# Reading a basic, greasy surface: nanobody variants against U2P91_02715

The target is the UPF0102 protein U2P91_02715 from Eubacteriales. Its binding site posed a mixed chemical problem: a helix crowded with positive charge, a greasy patch beside it, and strand and loop edges offering backbone hydrogen bonds. A binder had to meet all three at once. The binder here was a nanobody, numbered sequentially along the chain.

Every structure and every verdict on binding below was computed; none was measured at the bench.

Target sequence: MKTHNLKKGKAGEALAVTFLENINHRICQMNYKKPSGEIDLITQDGDTLVFVEVKYRKNLDYGYPREAVNRAKQKRIAKTALWYLKEKQLDDVSVRFDVIEIYYGLDGEQVINHFENAFSF

Starting nanobody: QVQLVESGGGLVQPGGSLRLSCAASGFTLDDYLMSWVRQAPGEGFEWVSSIFDDEPFHDGDSAKGRFTTSRDDAKNTLYLQMSNLQPEDTGVYYCATRNLGARRRDRPSWGQGTQVTVSS

On the target, R71, K75, K79 and K86 supplied the charge, L82, W83, F97 and F121 the greasy surface, and V95, N117 and S120 part of the hydrogen-bonding edge. In the starting binder, D31, D53 and D54 formed salt bridges to the helix, while F52 and L100 packed on the hydrophobic patch. Each variant below is compared with the parent sequence, meaning the best design up to that point.

## N99→P

N99 sat in CDR3 and only grazed target F121. The N99→P substitution was predicted to enhance affinity for the target, and P99 was carried forward.

P99 still only grazed F121. Elsewhere, D31 lost its salt bridge with K75 and E55 its hydrogen bond to W83, so the contacts do not explain the gain. Proline's stiffer backbone may have steadied the loop.

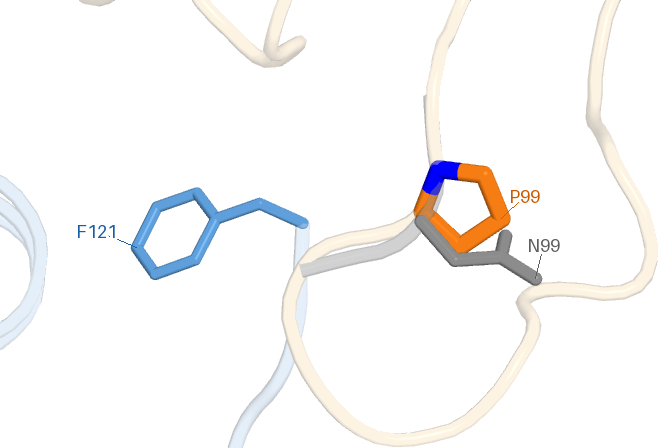
Close-up of N99→P near target F121, with the old side chain in gray, the new one in orange and the target's residue in blue. Here and below, any dashes link polar atoms that lie close in one sampled model; the text goes by what most predictions agree on, which may be fewer bonds.

## D30→S, F52→Y, E55→W and L100→F

Binder D30 (CDR1) made a backbone hydrogen bond to K75. In CDR2, F52 packed across K75, A78, K79, L82 and F121, and E55 packed on K79 and W83. In CDR3, L100 packed on L82 and F97 and paired backbone to backbone with F121.

The binder was changed by all four swaps together. What followed for predicted binding was severe impairment, and the parent sequence stood.

The model could not place this variant reliably, so no new contacts can be read. E55→W removed a negative charge facing K79, a plausible cost, but the four effects cannot be separated.

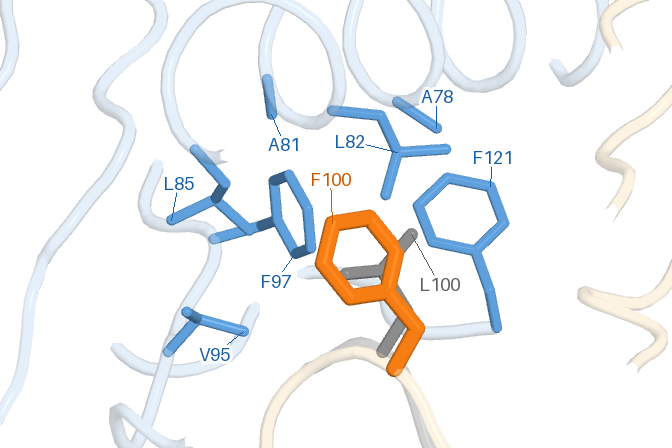
Close-up of L100→F, with target residues A78, A81, L82, L85, V95, F97 and F121.

## P56→I, A102→G and D106→P

P56 in CDR2 and D106 in CDR3 had no steady contact with the target. A102, in CDR3, packed on N117 and made a backbone hydrogen bond to S120.

P56→I, A102→G and D106→P were together computed to be favorable for binding, and all three were carried forward.

G102 now paired backbone to backbone with V95 and made backbone hydrogen bonds to N117 and S120. I56 brushed W83, and P106 remained without steady contact. R103 gained backbone hydrogen bonds to N117 and S120, while R104 lost its packing on S120 and F121. Glycine's lack of a side chain may have let the loop lie closer to the strand, though the gain belongs to the set.

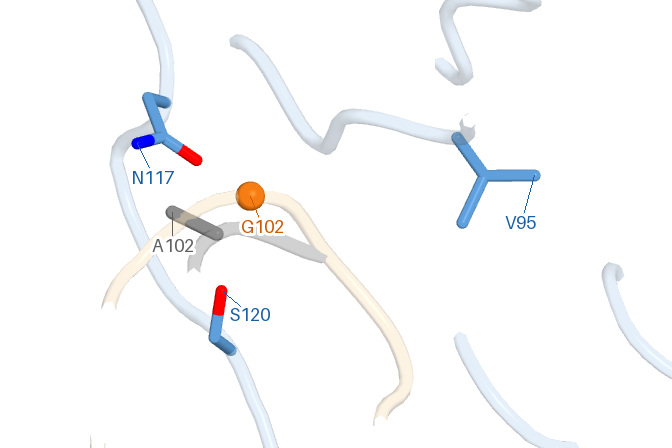
Close-up of A102→G, with target residues V95, N117 and S120.

## E55→D, L100→Y and G102→V

E55 packed on K79 and W83 and hydrogen-bonded to W83. L100 packed on L82, F97 and F121, and G102 held its backbone bonds to V95, N117 and S120.

The combined E55→D, L100→Y and G102→V substitution was predicted to reduce affinity for the target greatly. The parent sequence was kept.

Y100 actually touched more of the target, adding A78 and V95, and its side chain hydrogen-bonded to the backbone of A78 and L82. D55 kept K79 but lost its packing on W83. V102 packed on R96 and lost all of G102's backbone bonds. A likely reason is that valine's bulk did not fit where glycine had, though three swaps came together.

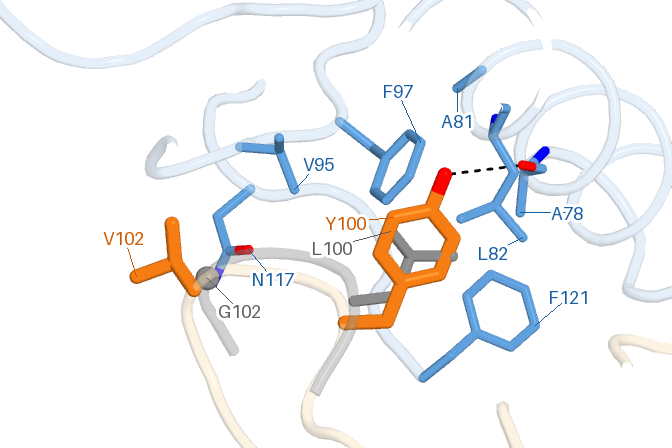
Close-up of L100→Y and G102→V, with target residues A78, A81, L82, V95, F97, N117 and F121.

## D30→S, L33→F, P99→N and R103→G

D30 made its backbone bond to K75, L33 (CDR1) packed on L82, and P99 grazed F121. R103, in CDR3, made backbone hydrogen bonds to N117 and S120, and its side chain bonded to the backbone of N117.

The binder was changed at these four positions. What followed for binding was a predicted impairment, plain rather than drastic, and the parent sequence stayed.

S30, F33 and N99 kept essentially the old contacts. G103 merely brushed N117. The lost bonds at 103 were the clearest change, but the set does not prove them the cause.

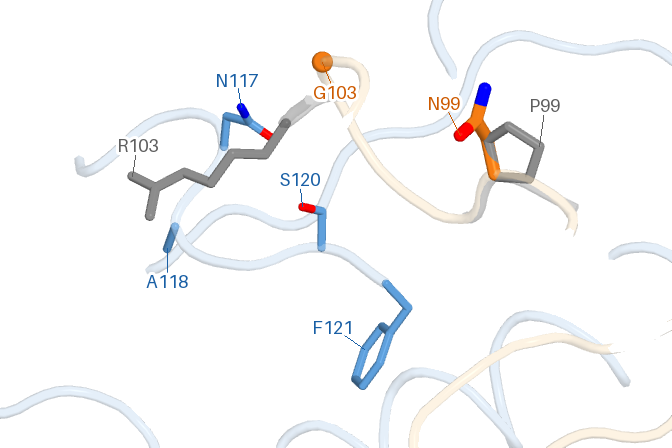
Close-up of P99→N and R103→G, with target residues N117, A118, S120 and F121.

## L33→D, D53→N, R103→K and R105→F

L33 packed on L82, and D53 (CDR2) packed on K79 and formed a salt bridge with it. R103 held N117 and S120. R105, in CDR3, packed on F121 but lay near the like-charged R71.

L33→D, D53→N, R103→K and R105→F were together predicted to be strongly unfavorable for binding. None was carried forward.

The binder shifted on the target. D33 gained a salt bridge with K86, and F105 packed on L82, L85 and L90, yet N53 lost steady contact and D31 lost its salt bridge with R71. K103 paired through its backbone with V95. Neutral asparagine could not replace D53's charge, which probably hurt, but the shift blurs any single cause.

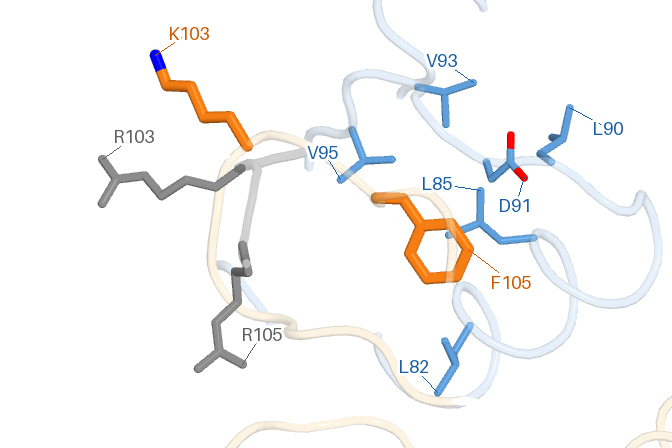
Close-up of R103→K and R105→F, the old binder laid onto the new pose, with target residues L82, L85, L90, D91, V93 and V95.

## D30→Q, D53→H, L100→W and R105→E

D30 reached K75 through its backbone, D53 held K79, L100 filled the patch of L82, F97 and F121, and R105 packed on F121 near R71.

The D30→Q, D53→H, L100→W and R105→E substitution was predicted to reduce affinity for the target sharply. The parent sequence stood.

No dependable placement emerged, so the new contacts are unknown. Losing the acid at 53 probably weakened the match to K79; the share of each swap remains open.

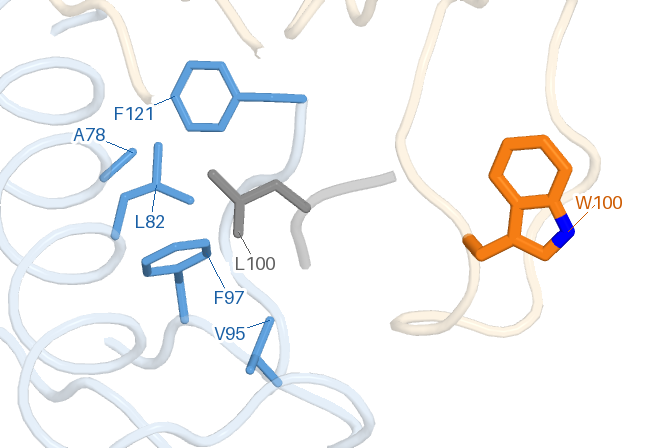
Close-up of L100→W, the variant laid onto the earlier design's pose, with target residues A78, L82, V95, F97 and F121.

## D31→L, R103→S and R105→Q

D31, in CDR1, formed salt bridges with R71 and K75. R103 bonded to N117 and S120, and R105 packed on F121.

The binder was changed by these three swaps. What followed for predicted binding was a large impairment, and the parent sequence was retained.

L31 only skimmed K75, S103 only N117, and Q105 only S120 and F121. R98 gained a side-chain bond to the backbone of D91, but D30, G102 and R107 each lost a bond. Leucine cannot pair with positive charge, which likely contributed.

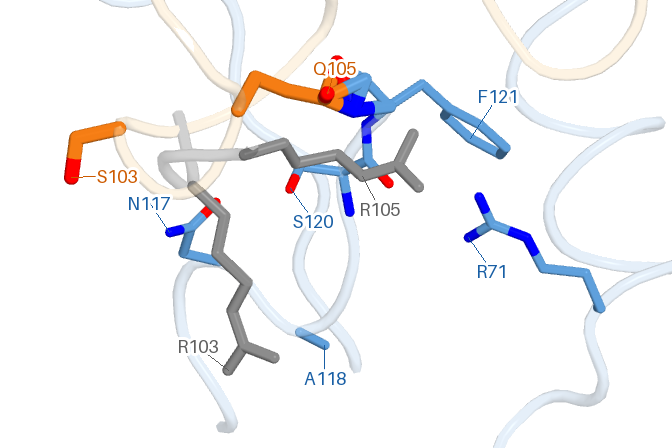
Close-up of R103→S and R105→Q, with target residues R71, N117, A118, S120 and F121.

## L33→A, I56→E and L100→M

L33 packed on L82, I56 brushed W83, and L100 packed on L82, F97 and F121 while pairing with F121's backbone.

L33→A, I56→E and L100→M were together computed to be highly unfavorable for binding, and the parent sequence was kept.

A33 and E56 had no steady contact. M100 kept the backbone pairing and packed on L82, V95 and F97. E55 gained a salt bridge with K79, but backbone bonds from D30, G102 and R103 disappeared. Alanine was probably too small to replace L33's packing.

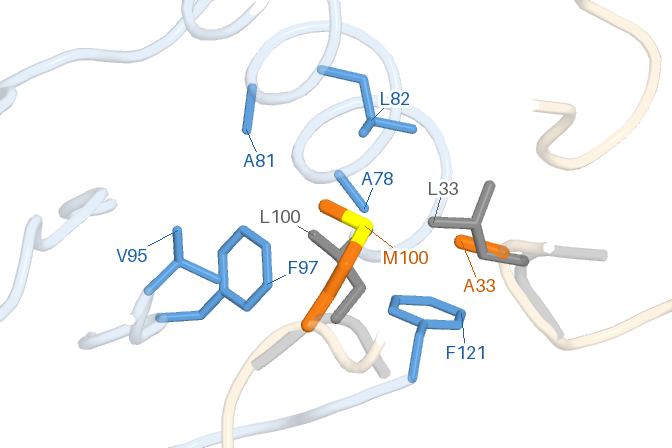
Close-up of L33→A and L100→M, with target residues A78, A81, L82, V95, F97 and F121.

## R107→F

R107, in CDR3, used its side chain to hydrogen-bond to the backbone of F121. The R107→F substitution was predicted to reduce affinity for the target, and R107 stayed.

F107 had no steady contact. D31's salt bridge with R71 and backbone bonds from G102 and R103 also vanished. Phenylalanine's side chain cannot make the lost hydrogen bond, a likely part of the cost.

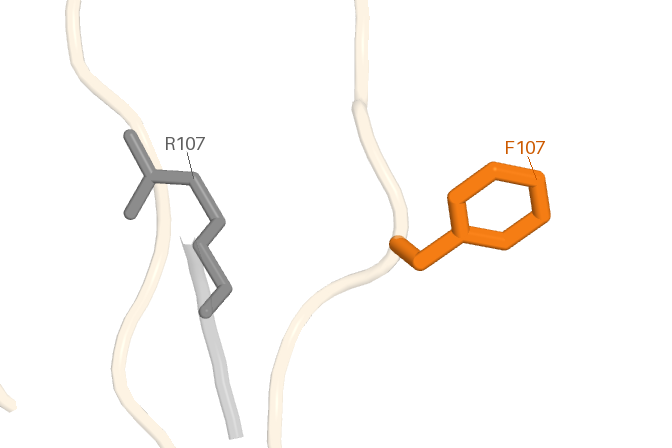
Close-up of R107→F, the old binder laid onto the new pose, with no target residue near enough to be drawn.

## P108→D

P108, late in CDR3, had no steady contact with the target. The binder was changed by P108→D alone. What followed for binding was a predicted impairment, and P108 stayed.

D108 also touched nothing steadily. D53 gained a salt bridge with K75, but G102 lost its bond to N117, and R103 its backbone bonds to N117 and S120. The effect appeared indirect, and the contacts do not show how it arose.

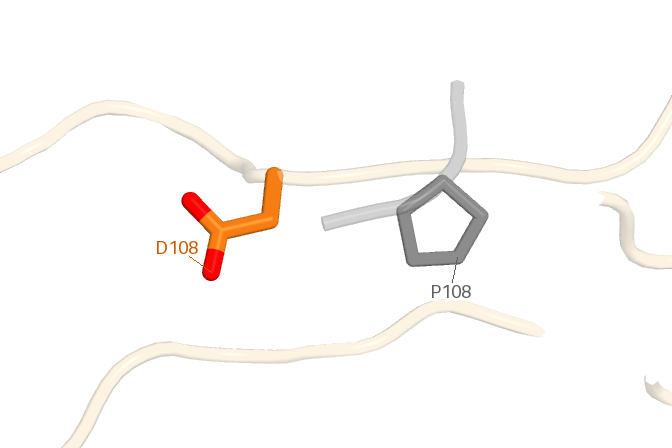
Close-up of P108→D, the old binder laid onto the new pose, with no target residue near enough to be drawn.

## L29→I, Y32→A, R103→G and P108→D

L29 (CDR1) and P108 lacked steady contacts, and Y32 (CDR1) grazed F121. R103 bonded to N117 and S120.

This set of four was predicted to be favorable for binding, and all four were carried forward.

G103 now made backbone bonds to S94 and V95, and R104 made one to S94. I29, A32 and D108 had no steady contact. R105's packing and R107's bond to F121 were lost, so neither was indispensable here. The new backbone bonds may account for the gain, but no single swap can claim it.

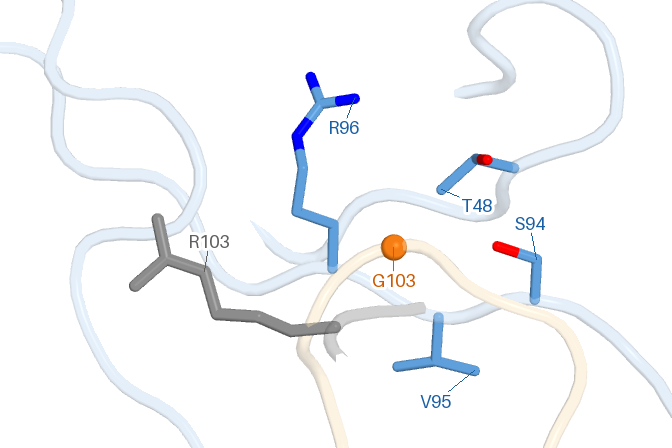
Close-up of R103→G, the old binder laid onto the new pose, with target residues T48, S94, V95 and R96.

## D30→E, F57→V, G103→E and R104→L

D30 bonded to K75 through its backbone, and F57 (CDR2) packed on L82 and W83. G103 and R104 held S94, with G103 also pairing with V95.

The combined substitution was predicted to reduce affinity for the target severely, and the parent sequence stood.

E30 barely reached K75, V57 kept only L82, and E103 and L104 had no steady contact. G102 also lost its pairing with V95. Glutamate's added side chain may have disturbed the strand contact, though the other swaps confound this.

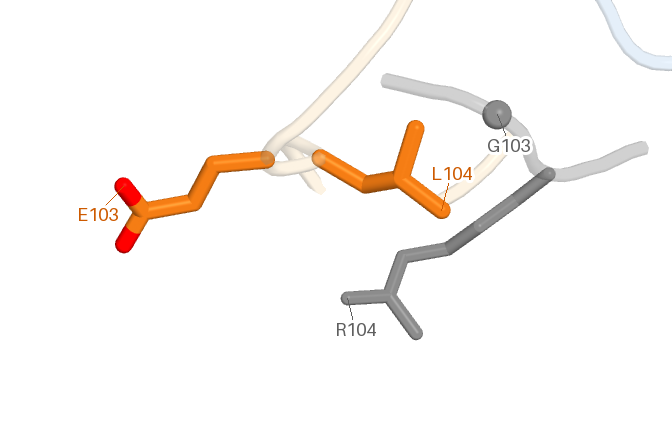
Close-up of G103→E and R104→L, the old binder laid onto the new pose, with no target residue near enough to be drawn.

## G102→D

G102 paired with V95 and made a backbone hydrogen bond to N117. The binder was changed at this position only. What followed for predicted binding was a drastic impairment, and G102 stayed.

The binder shifted, leaving D102 skimming N117, A118 and F119. L100 lost its packing on L82 and F97 and its pairing with F121. Aspartate's added, charged side chain probably did not suit this tight contact.

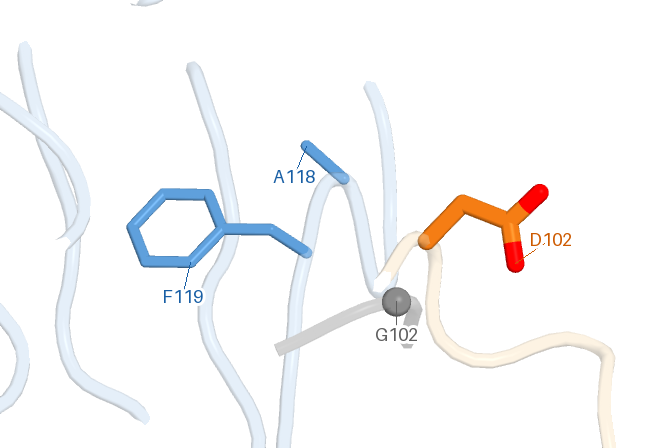
Close-up of G102→D, the old binder laid onto the new pose, with target residues A118 and F119.

## L100→M

L100 packed on L82, F97 and F121 and paired with F121's backbone. L100→M was predicted to be neutral for binding, and the parent sequence kept leucine.

M100 held L82, F121 and the backbone pairing but lost F97. Both side chains are flexible and greasy, which may explain the tolerance.

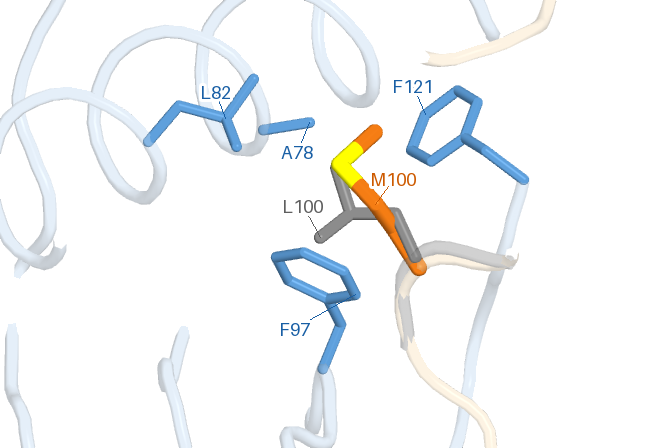
Close-up of L100→M, with target residues A78, L82, F97 and F121.

## D53→S, I56→G and L100→Q

D53 packed on K75 and K79, with a salt bridge to K79. I56 brushed W83, and L100 filled its greasy patch.

The D53→S, I56→G and L100→Q substitution was predicted to reduce affinity for the target greatly, and it was not carried forward.

The model gave no trustworthy placement. Polar glutamine was probably a poor match for the hydrophobic patch, and serine lacked D53's charge; their shares cannot be separated.

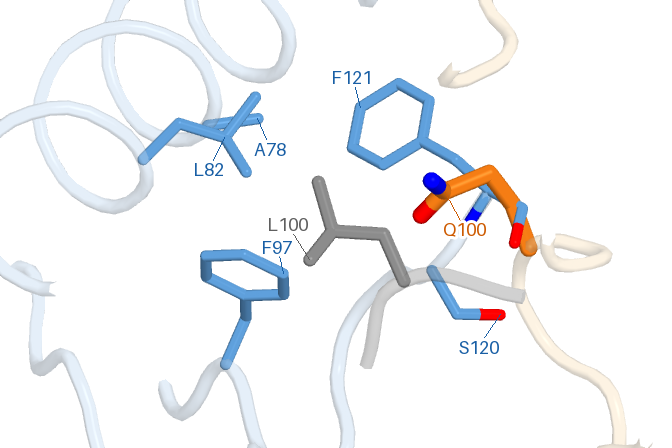
Close-up of L100→Q, the variant laid onto the earlier design's pose, with target residues A78, L82, F97, S120 and F121.

## The best design

The best design was the one carrying L29→I, Y32→A, P56→I, N99→P, A102→G, R103→G, D106→P and P108→D. Its predicted binding was far better than the starting nanobody's.

Final nanobody: QVQLVESGGGLVQPGGSLRLSCAASGFTIDDALMSWVRQAPGEGFEWVSSIFDDEIFHDGDSAKGRFTTSRDDAKNTLYLQMSNLQPEDTGVYYCATRPLGGGRRPRDSWGQGTQVTVSS

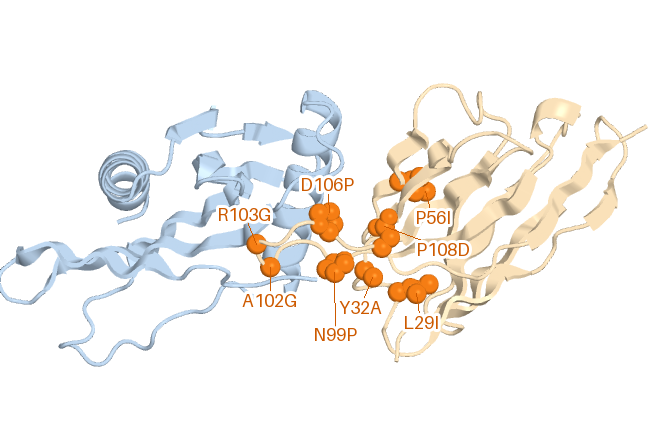
The whole final complex, target in pale blue and binder in pale orange, with side chains that differ from the start shown as orange spheres.

## What this target wants from a binder

The predictions favored acids facing the basic helix. D31 met R71 and K75, while D53 and D54 met K79. Every set that removed the charge at 31 or 53 fared far worse, always with other swaps present; D54 was never varied.

They also favored a flexible, greasy side chain at 100, against L82 and F121. Leucine and methionine were equivalent when compared alone. Aromatic or polar replacements appeared only in failing sets, so caution is warranted rather than a firm ban. L33, F52 and F57 supplied further packing, and E55 added contact with K79 and W83.

At 102, glycine was the clearest preference: aspartate alone was very costly, and valine failed in company. Glycine at 103 depended on context, losing in one set and winning in another. P99 helped by itself. D108 hurt alone yet sat within a favorable set, a reminder that swaps far from any contact can depend on their neighbors.

The predictions therefore advise keeping the acids, the greasy core and the slim glycine at 102, and avoiding bulk or charge where the loop meets the strand.